Student: How does a nanobody grip a helical surface where basic side chains crowd around a tryptophan, with an acidic residue and several small, greasy alanines close by? It seems to ask for charge and grease at once. The target is Putative MTH538 TIR-like protein.
Target sequence: MVPRPRFTADVSAISWNTGHRLTLTTWDGTKVTKHVFLSFVEEDLELVRLFRGQAKNKNSTLAFDDYSVKVPYNSVDAGYIRSRITEKIRAASTTICLIGSSTSTSQWVAWEIEKSVALGNKVIGVRLSSSANHRVPAALTAARATVLSWNIDQIVREIG
Starting nanobody: EVKLVESGGGLVQPGGSLRLSCAASGSISSFQFVGWYRQTPGKQRDLVADIDSDGFTDYGDSVKGRFTISRDNTKNTVYLQMNSLKPEDTAVYYCYGTLSGRGKYWGQGTQVTVSS

This is the structural model for those sequences.
Amino acid sequence: MVPRPRFTADVSAISWNTGHRLTLTTWDGTKVTKHVFLSFVEEDLELVRLFRGQAKNKNSTLAFDDYSVKVPYNSVDAGYIRSRITEKIRAASTTICLIGSSTSTSQWVAWEIEKSVALGNKVIGVRLSSSANHRVPAALTAARATVLSWNIDQIVREIG
Amino acid sequence: EVKLVESGGGLVQPGGSLRLSCAASGSISSFQFVGWYRQTPGKQRDLVADIDSDGFTDYGDSVKGRFTISRDNTKNTVYLQMNSLKPEDTAVYYCYGTLSGRGKYWGQGTQVTVSS
């Protein structure tokens, strides 16, 4: 009887704040690093890891902040989490909302998008699947954010 | 239609204080973020402070500890208490807000001048 290896997701206490400072070359030879904040729901975490890996492999000049574990939106701890999220958004130039099946109903995603707008980040949406069932968060529509499919080349060009 | 109207700007000496007000024509409790930006000539607008619908505040680094944002939902007004004013605080201050699901709103601006 051959045991079937099972890939078990390791829920280790890995810091998601690992920043890789990468650079883009401008028309005059000056390299510019683009820092990206990712806004998504926990249920999509494995797709988000895949997205980040593909984007970084395709363009090593992008720096992504890691997704932090969040408390419930209305909890007594939410004030601390809001301040931590604000620090991450402030350090970024671009916010990408990764849209899955429950993203449009997430109060944290809505808060993050609106804080990104308040802080002057460029805000875009990216669909994690081609399903028409995935509603675009109202906060993205209100921000007039471009919503793209999962096409890394197009997304990198949109970030600029 | 939502409108934001600033008041309270003026001329003040260094070390002085001012209190800015921003009155909304609709309920400020429906704003996810409401607050203040400032702009000096030739520069981009900088966030001074904002407050979210749950009362959480955020301040720009240069004003932390000197400025305090607050809101009064019964008067549909947000306030910016500015203490220990410095010449570099001289700017046009704009009330700013995001209305959930509806986008971004700006006031007309009010001038604050800090000079001897």

Tutor: Numbers run straight along each chain. Nobody has measured any of this binding; structures and outcomes alike are computed. In the starting model, the binder's CDR2 carries Asp50, Asp52, Asp54 and Asp58, which pair with the target's Arg82, Arg90 and Lys115. Phe56 packs on Gly79 and Arg82. From CDR1, Gln32 and Phe33 lie against Trp111 and Glu114, while CDR3 lies near Ala118 and Val117.

Student: Asp58 forms salt bridges with the target's Arg90 and Lys115, and Thr98, in CDR3, lightly touches Glu114. Predict the consequence of Asp58Pro together with Thr98Ala for target engagement.

Tutor: Probably much weaker engagement, so the baseline stays. The model finds no dependable placement for the pair. Proline carries no charge to answer two basic residues, which may be the cause, but the replacements aren't separated.

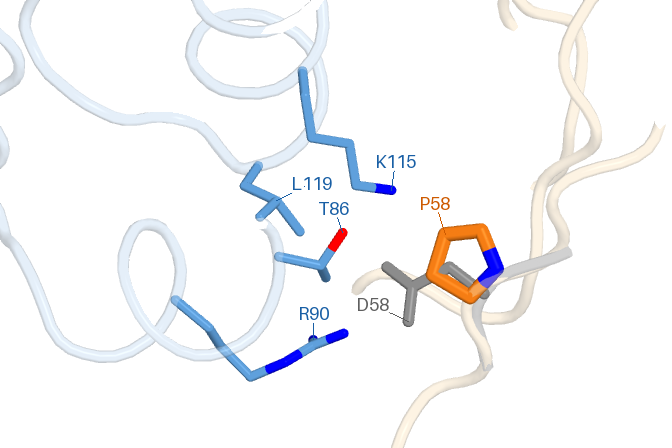
Asp58Pro laid onto the earlier pose, old side chain gray, new one orange, and the target's Thr86, Arg90, Lys115 and Leu119 blue. Dashes in these pictures mark polar contacts in a single prediction; the text counts only contacts that most of the models share.

Student: In CDR1, Gln32 hydrogen-bonds to the target's Tyr73 and packs on Trp111 and Glu114. Arg102, in CDR3, only grazes Ala142. Relative to the baseline, would Gln32Asn plus Arg102Ile be expected to raise or lower binding?

Tutor: Lower it, most likely, and the baseline is kept. Asn32 now bonds to and packs on Glu114 alone, losing Tyr73 and Trp111; Ile102 grazes Ala142 as before. The shorter side chain at 32 may reach less, though this step can't assign the blame.

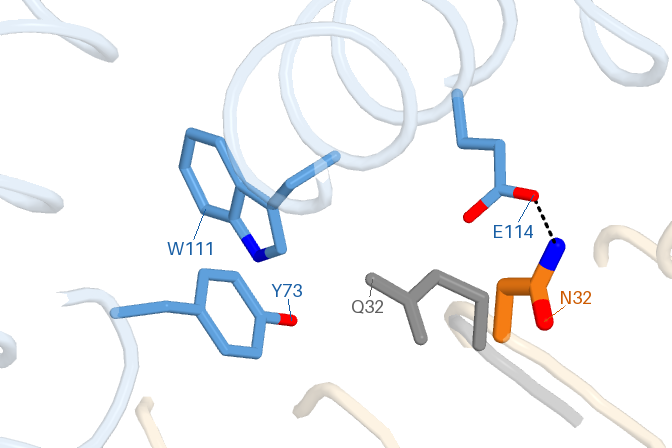
Gln32Asn near the target's Tyr73, Trp111 and Glu114.

Student: Asp54 in CDR2 has a salt bridge with the target's Arg82. Does Asp54Asn compromise recognition?

Tutor: No, predicted recognition improves, and Asn54 joins the baseline. It packs on Arg82 without the salt bridge. The contacts alone don't explain a gain; perhaps the second acid is dispensable because Asp52 already pairs with Arg82.

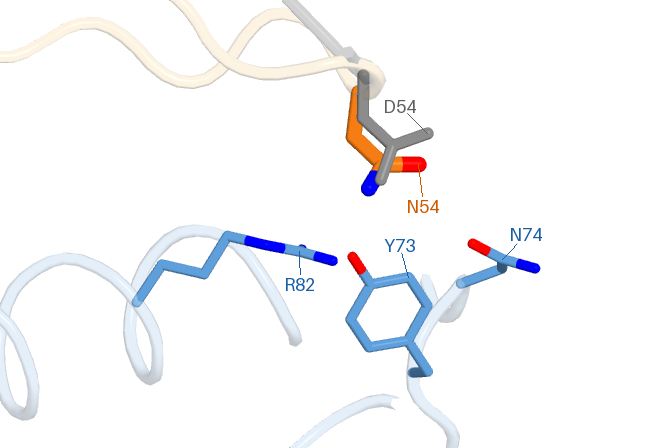
Asp54Asn near the target's Tyr73, Asn74 and Arg82.

Student: Asp50, also in CDR2, pairs with the target's Lys115. Predict the consequence of Asp50Gly.

Tutor: Probably much weaker engagement; the baseline stands. No reliable pose emerges. Glycine has no side chain, let alone a negative charge, to offer Lys115, and that is the likely reason.

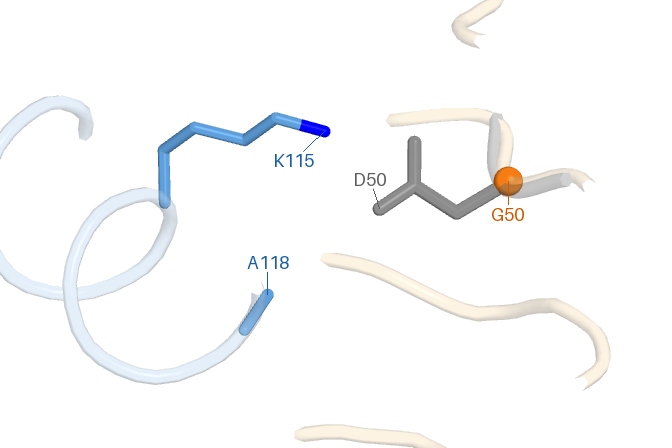
Asp50Gly laid onto the earlier pose, with the target's Lys115 and Ala118.

Student: What about large aromatics here? Asp50 pairs with Lys115, and Asp58 with both Arg90 and Lys115. Would Asp50Trp with Asp58Phe be expected to raise or lower binding?

Tutor: Lower it, most likely, and by a lot. The baseline is unchanged, and again the modelled complex is unsettled. Two negative charges facing basic residues disappear together, a plausible cause, though their shares can't be told apart.

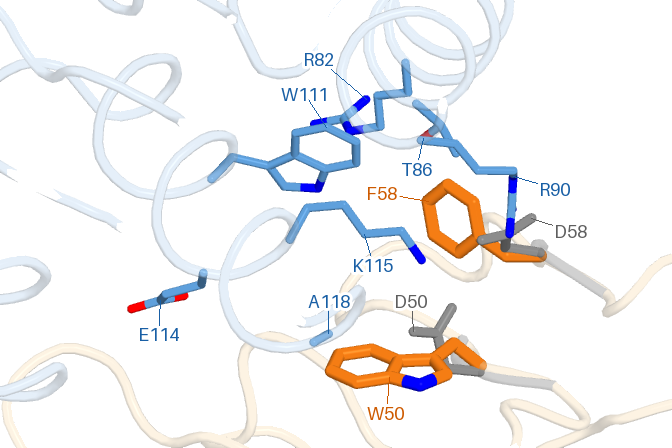
Asp50Trp and Asp58Phe laid onto the earlier pose, with the target's Arg82, Thr86, Arg90, Trp111, Glu114, Lys115 and Ala118.

Student: Asn54 now packs on Arg82, and Tyr59, at the end of CDR2, just brushes Arg90. Does Asn54Asp with Tyr59Phe compromise recognition?

Tutor: Yes, predicted recognition is compromised, so Asn54 and Tyr59 remain. Asp54 regains its salt bridge with Arg82, while Phe59 brushes Arg90 as Tyr59 did. This agrees with the earlier preference for Asn54, but Tyr59Phe might contribute.

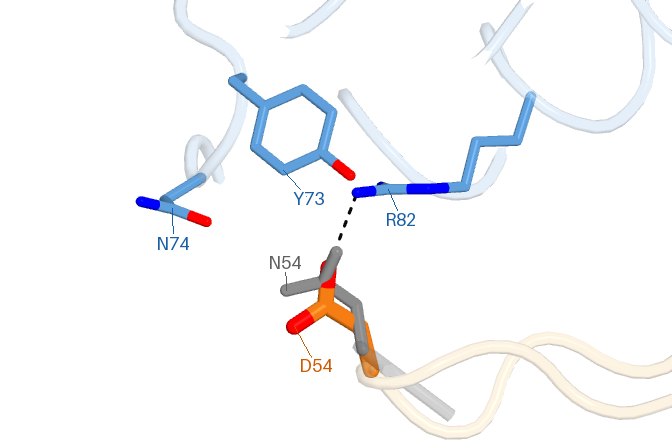
Asn54Asp near the target's Tyr73, Asn74 and Arg82.

Student: Then take position 59 alone, where Tyr59 brushes Arg90. Predict the consequence of Tyr59Arg.

Tutor: Probably no real change in engagement, and the baseline keeps Tyr59. Arg59 makes the same faint contact with Arg90. A side chain that touches so little probably has little to lose.

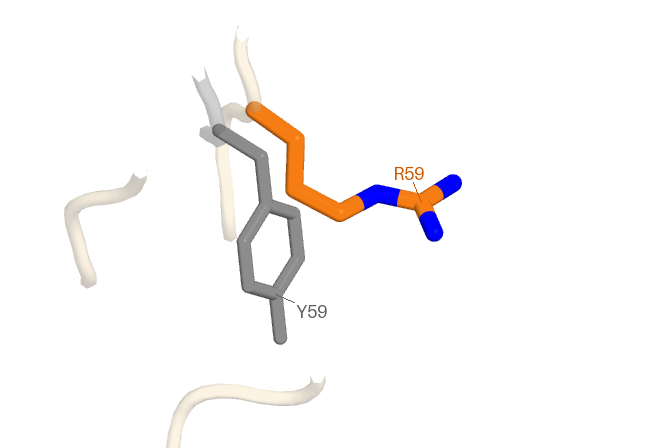
Tyr59Arg, with no target residue close enough to be drawn.

Student: Phe56 in CDR2 now packs on the target's Arg82, Ser83 and Trp111. Relative to the baseline, would Phe56Leu with Tyr59Phe be expected to raise or lower binding?

Tutor: Lower it, most likely, and severely; neither replacement is kept. The pose is no longer trustworthy. Leucine is greasy but lacks phenylalanine's flat ring, which may matter beside Trp111 and Arg82. Tyr59Phe comes along too, so that reading is tentative.

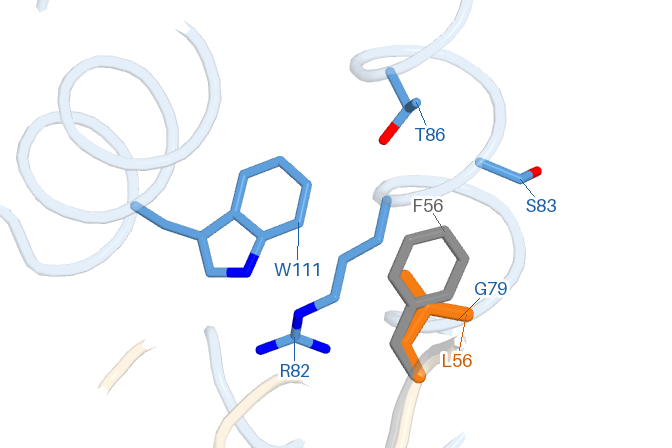
Phe56Leu laid onto the earlier pose, with the target's Gly79, Arg82, Ser83, Thr86 and Trp111.

Student: Now Gln32Asn by itself. Gln32 still bonds to Tyr73 and packs on Trp111 and Glu114. Does the replacement compromise recognition?

Tutor: Yes, the prediction is badly compromised recognition, and Gln32 stays. Asn32 again touches only Glu114. With no partner replacement to blame, the lost contacts with Tyr73 and Trp111 are the likely reason.

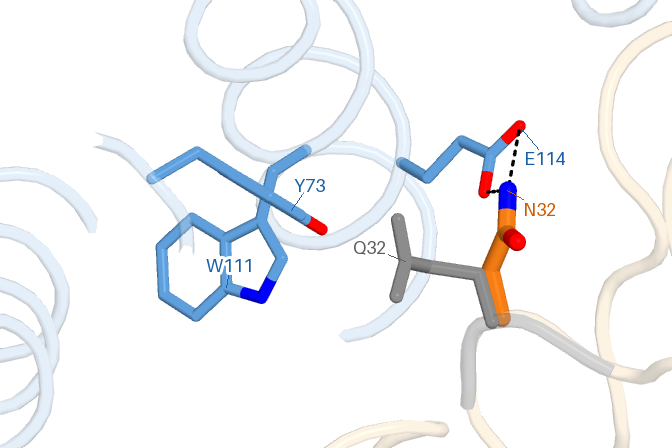
Gln32Asn, made alone, near the target's Tyr73, Trp111 and Glu114.

Student: Its neighbor Phe33 packs on the target's Trp111, Glu114 and Lys115. Predict the consequence of Phe33Ile.

Tutor: Probably much weaker engagement; the baseline holds. The model can't place this variant with confidence. Isoleucine is still greasy, so the missing aromatic ring is the likelier fault.

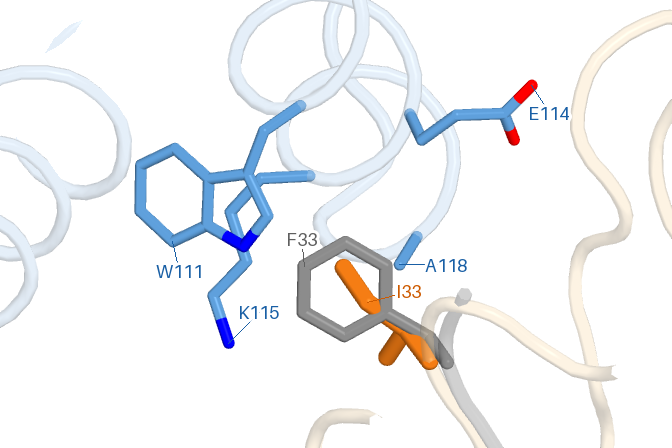
Phe33Ile near the target's Trp111, Glu114, Lys115 and Ala118.

Student: Tyr59 brushes Arg90, and Tyr96, in CDR3, packs on Ala118. Would Tyr59Leu with Tyr96Asn be expected to raise or lower binding?

Tutor: Raise it, most likely, and both replacements enter the baseline. Leu59 still brushes Arg90, and Asn96 has no steady target contact. Elsewhere, Asn54 gains hydrogen bonds to Asn74 and Arg82, and Thr98 packs on Glu114, while Gln32 loses its packing there. Those new contacts may account for the gain, but which replacement brings them is unknown.

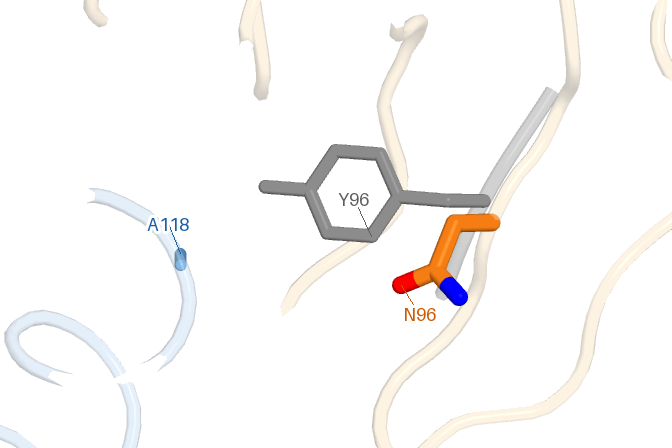
Tyr96Asn near the target's Ala118.

Student: In CDR3, the backbone of Gly101 hydrogen-bonds to the target's Glu114. Does Gly101Ser compromise recognition?

Tutor: Yes, heavily, by the prediction, and Gly101 stays. Ser101 loses that bond and merely grazes Ala142. Asn54 also loses its bonds to Asn74 and Arg82, and Gln32 trades packing on Trp111 for packing on Glu114. Even a small added side chain may be too much here.

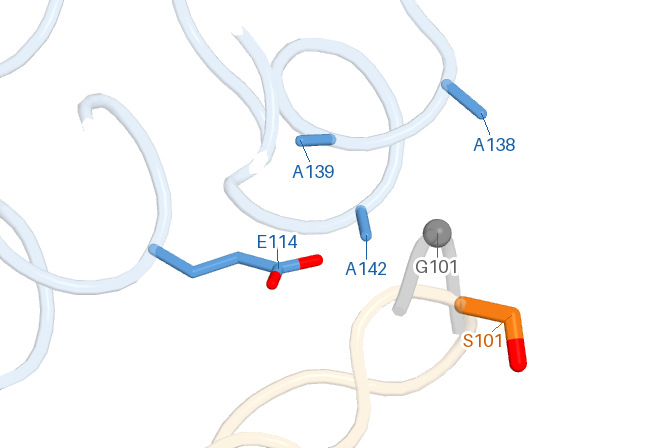
Gly101Ser near the target's Glu114, Ala138, Ala139 and Ala142.

Student: In CDR2, Asp52 has a salt bridge with Arg82 and a hydrogen bond to Trp111, while Ser53 lightly touches Tyr73. Predict the consequence of Asp52Glu with Ser53Asn.

Tutor: Probably much weaker engagement, leaving the baseline alone. No dependable pose appears. Glutamate keeps the charge, so its extra length may be the trouble, but Ser53Asn could share the blame.

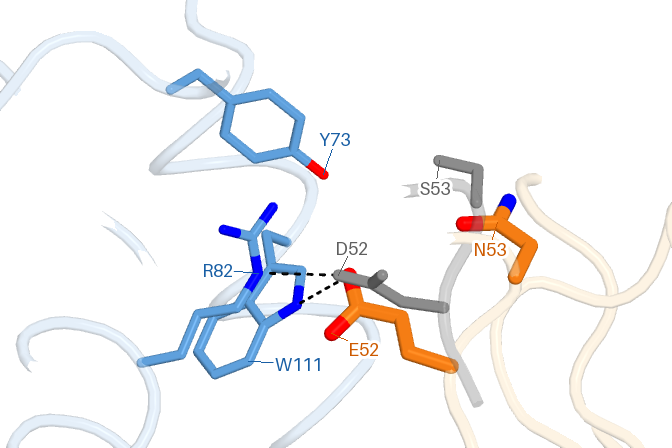
Asp52Glu and Ser53Asn near the target's Tyr73, Arg82 and Trp111.

Student: Ser100, in CDR3, hydrogen-bonds to the target's Glu114. Would Ser100Asn be expected to raise or lower binding?

Tutor: Lower it, most likely, so Ser100 is retained. Asn100 loses the bond and only skims Glu114, though Gln32 packs there again. The bulkier side chain may fit less well.

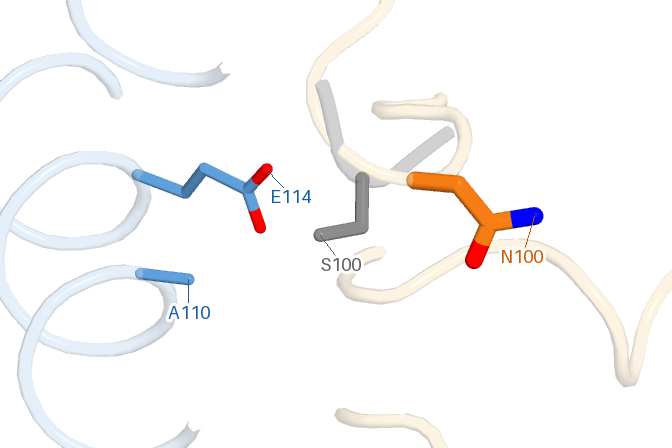
Ser100Asn near the target's Ala110 and Glu114.

Student: Gln32 currently bonds to Tyr73 and packs on Trp111. Does Gln32Met compromise recognition?

Tutor: No, predicted recognition improves, and Met32 joins the baseline. It gives up the bond to Tyr73 but packs on Ala110, Trp111 and Glu114. Tyr37's bond to the backbone of Ala118 and Ser100's bond to Glu114 also vanish. A long, nonpolar side chain probably suits the alanine and tryptophan well enough to outweigh this.

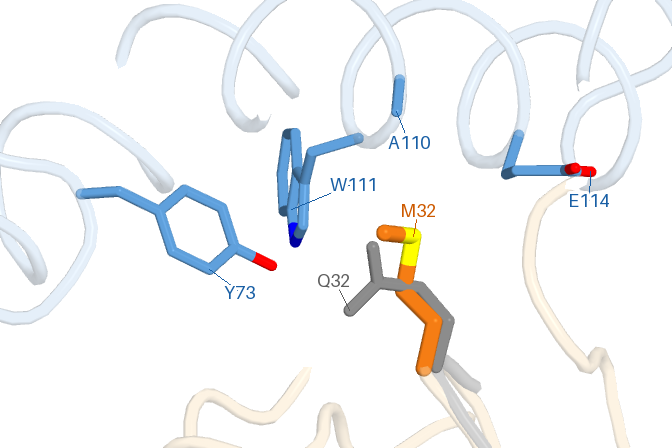
Gln32Met near the target's Tyr73, Ala110, Trp111 and Glu114.

Student: Phe33 packs on Trp111, Glu114 and Lys115. Predict the consequence of Phe33His.

Tutor: Probably much weaker engagement, and Phe33 stays. The pose is unreliable once more. Histidine has a ring but is polar, so an aromatic shape alone seems insufficient.

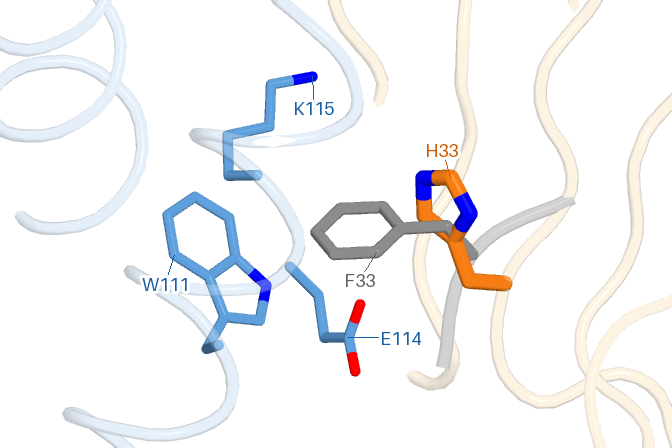
Phe33His laid onto the earlier pose, with the target's Trp111, Glu114 and Lys115.

Student: So which design comes out on top?

Tutor: The one carrying Gln32Met, Asp54Asn, Tyr59Leu and Tyr96Asn, predicted to bind far better than the start.
Best design: EVKLVESGGGLVQPGGSLRLSCAASGSISSFMFVGWYRQTPGKQRDLVADIDSNGFTDLGDSVKGRFTISRDNTKNTVYLQMNSLKPEDTAVYYCNGTLSGRGKYWGQGTQVTVSS

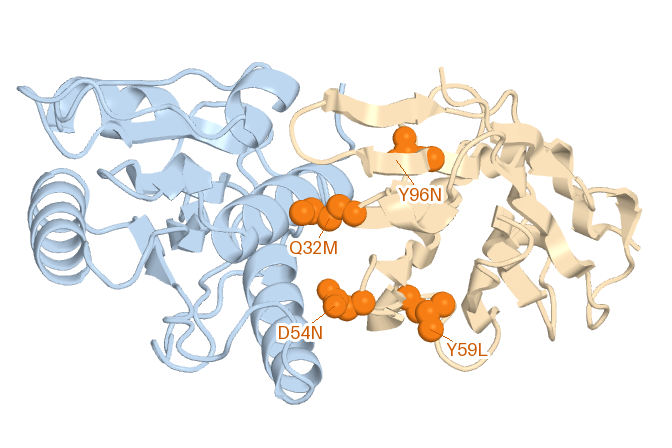
The whole final complex, target pale blue and binder pale orange, with side chains that differ from the start as orange spheres.

Student: What does this target want from a binder, then?

Tutor: The predictions favor acids in CDR2 facing the basic residues. Asp50 answers Lys115, and losing it alone is costly. Asp58 answers Arg90 and Lys115, and Asp52 answers Arg82; their replacements fare badly too, but always in company. More acid isn't automatically better: at 54, neutral Asn is favored over Asp.

Around Trp111, the predictions favor Phe33, both greasy and aromatic, since neither Ile nor His substitutes for it. Phe56 looks similar, though its only test is shared. At 32, long, nonpolar Met is favored over Gln, and short Asn is best avoided.

Near Glu114, keep Gly101, and prefer Ser100 to Asn, remembering that Ser100 was tested before Met32 arrived and its bond vanished. Position 59 looks tolerant: Arg changes little, and Leu belongs to a favorable pair. Asn96 belongs to that same pair, so its own merit stays open.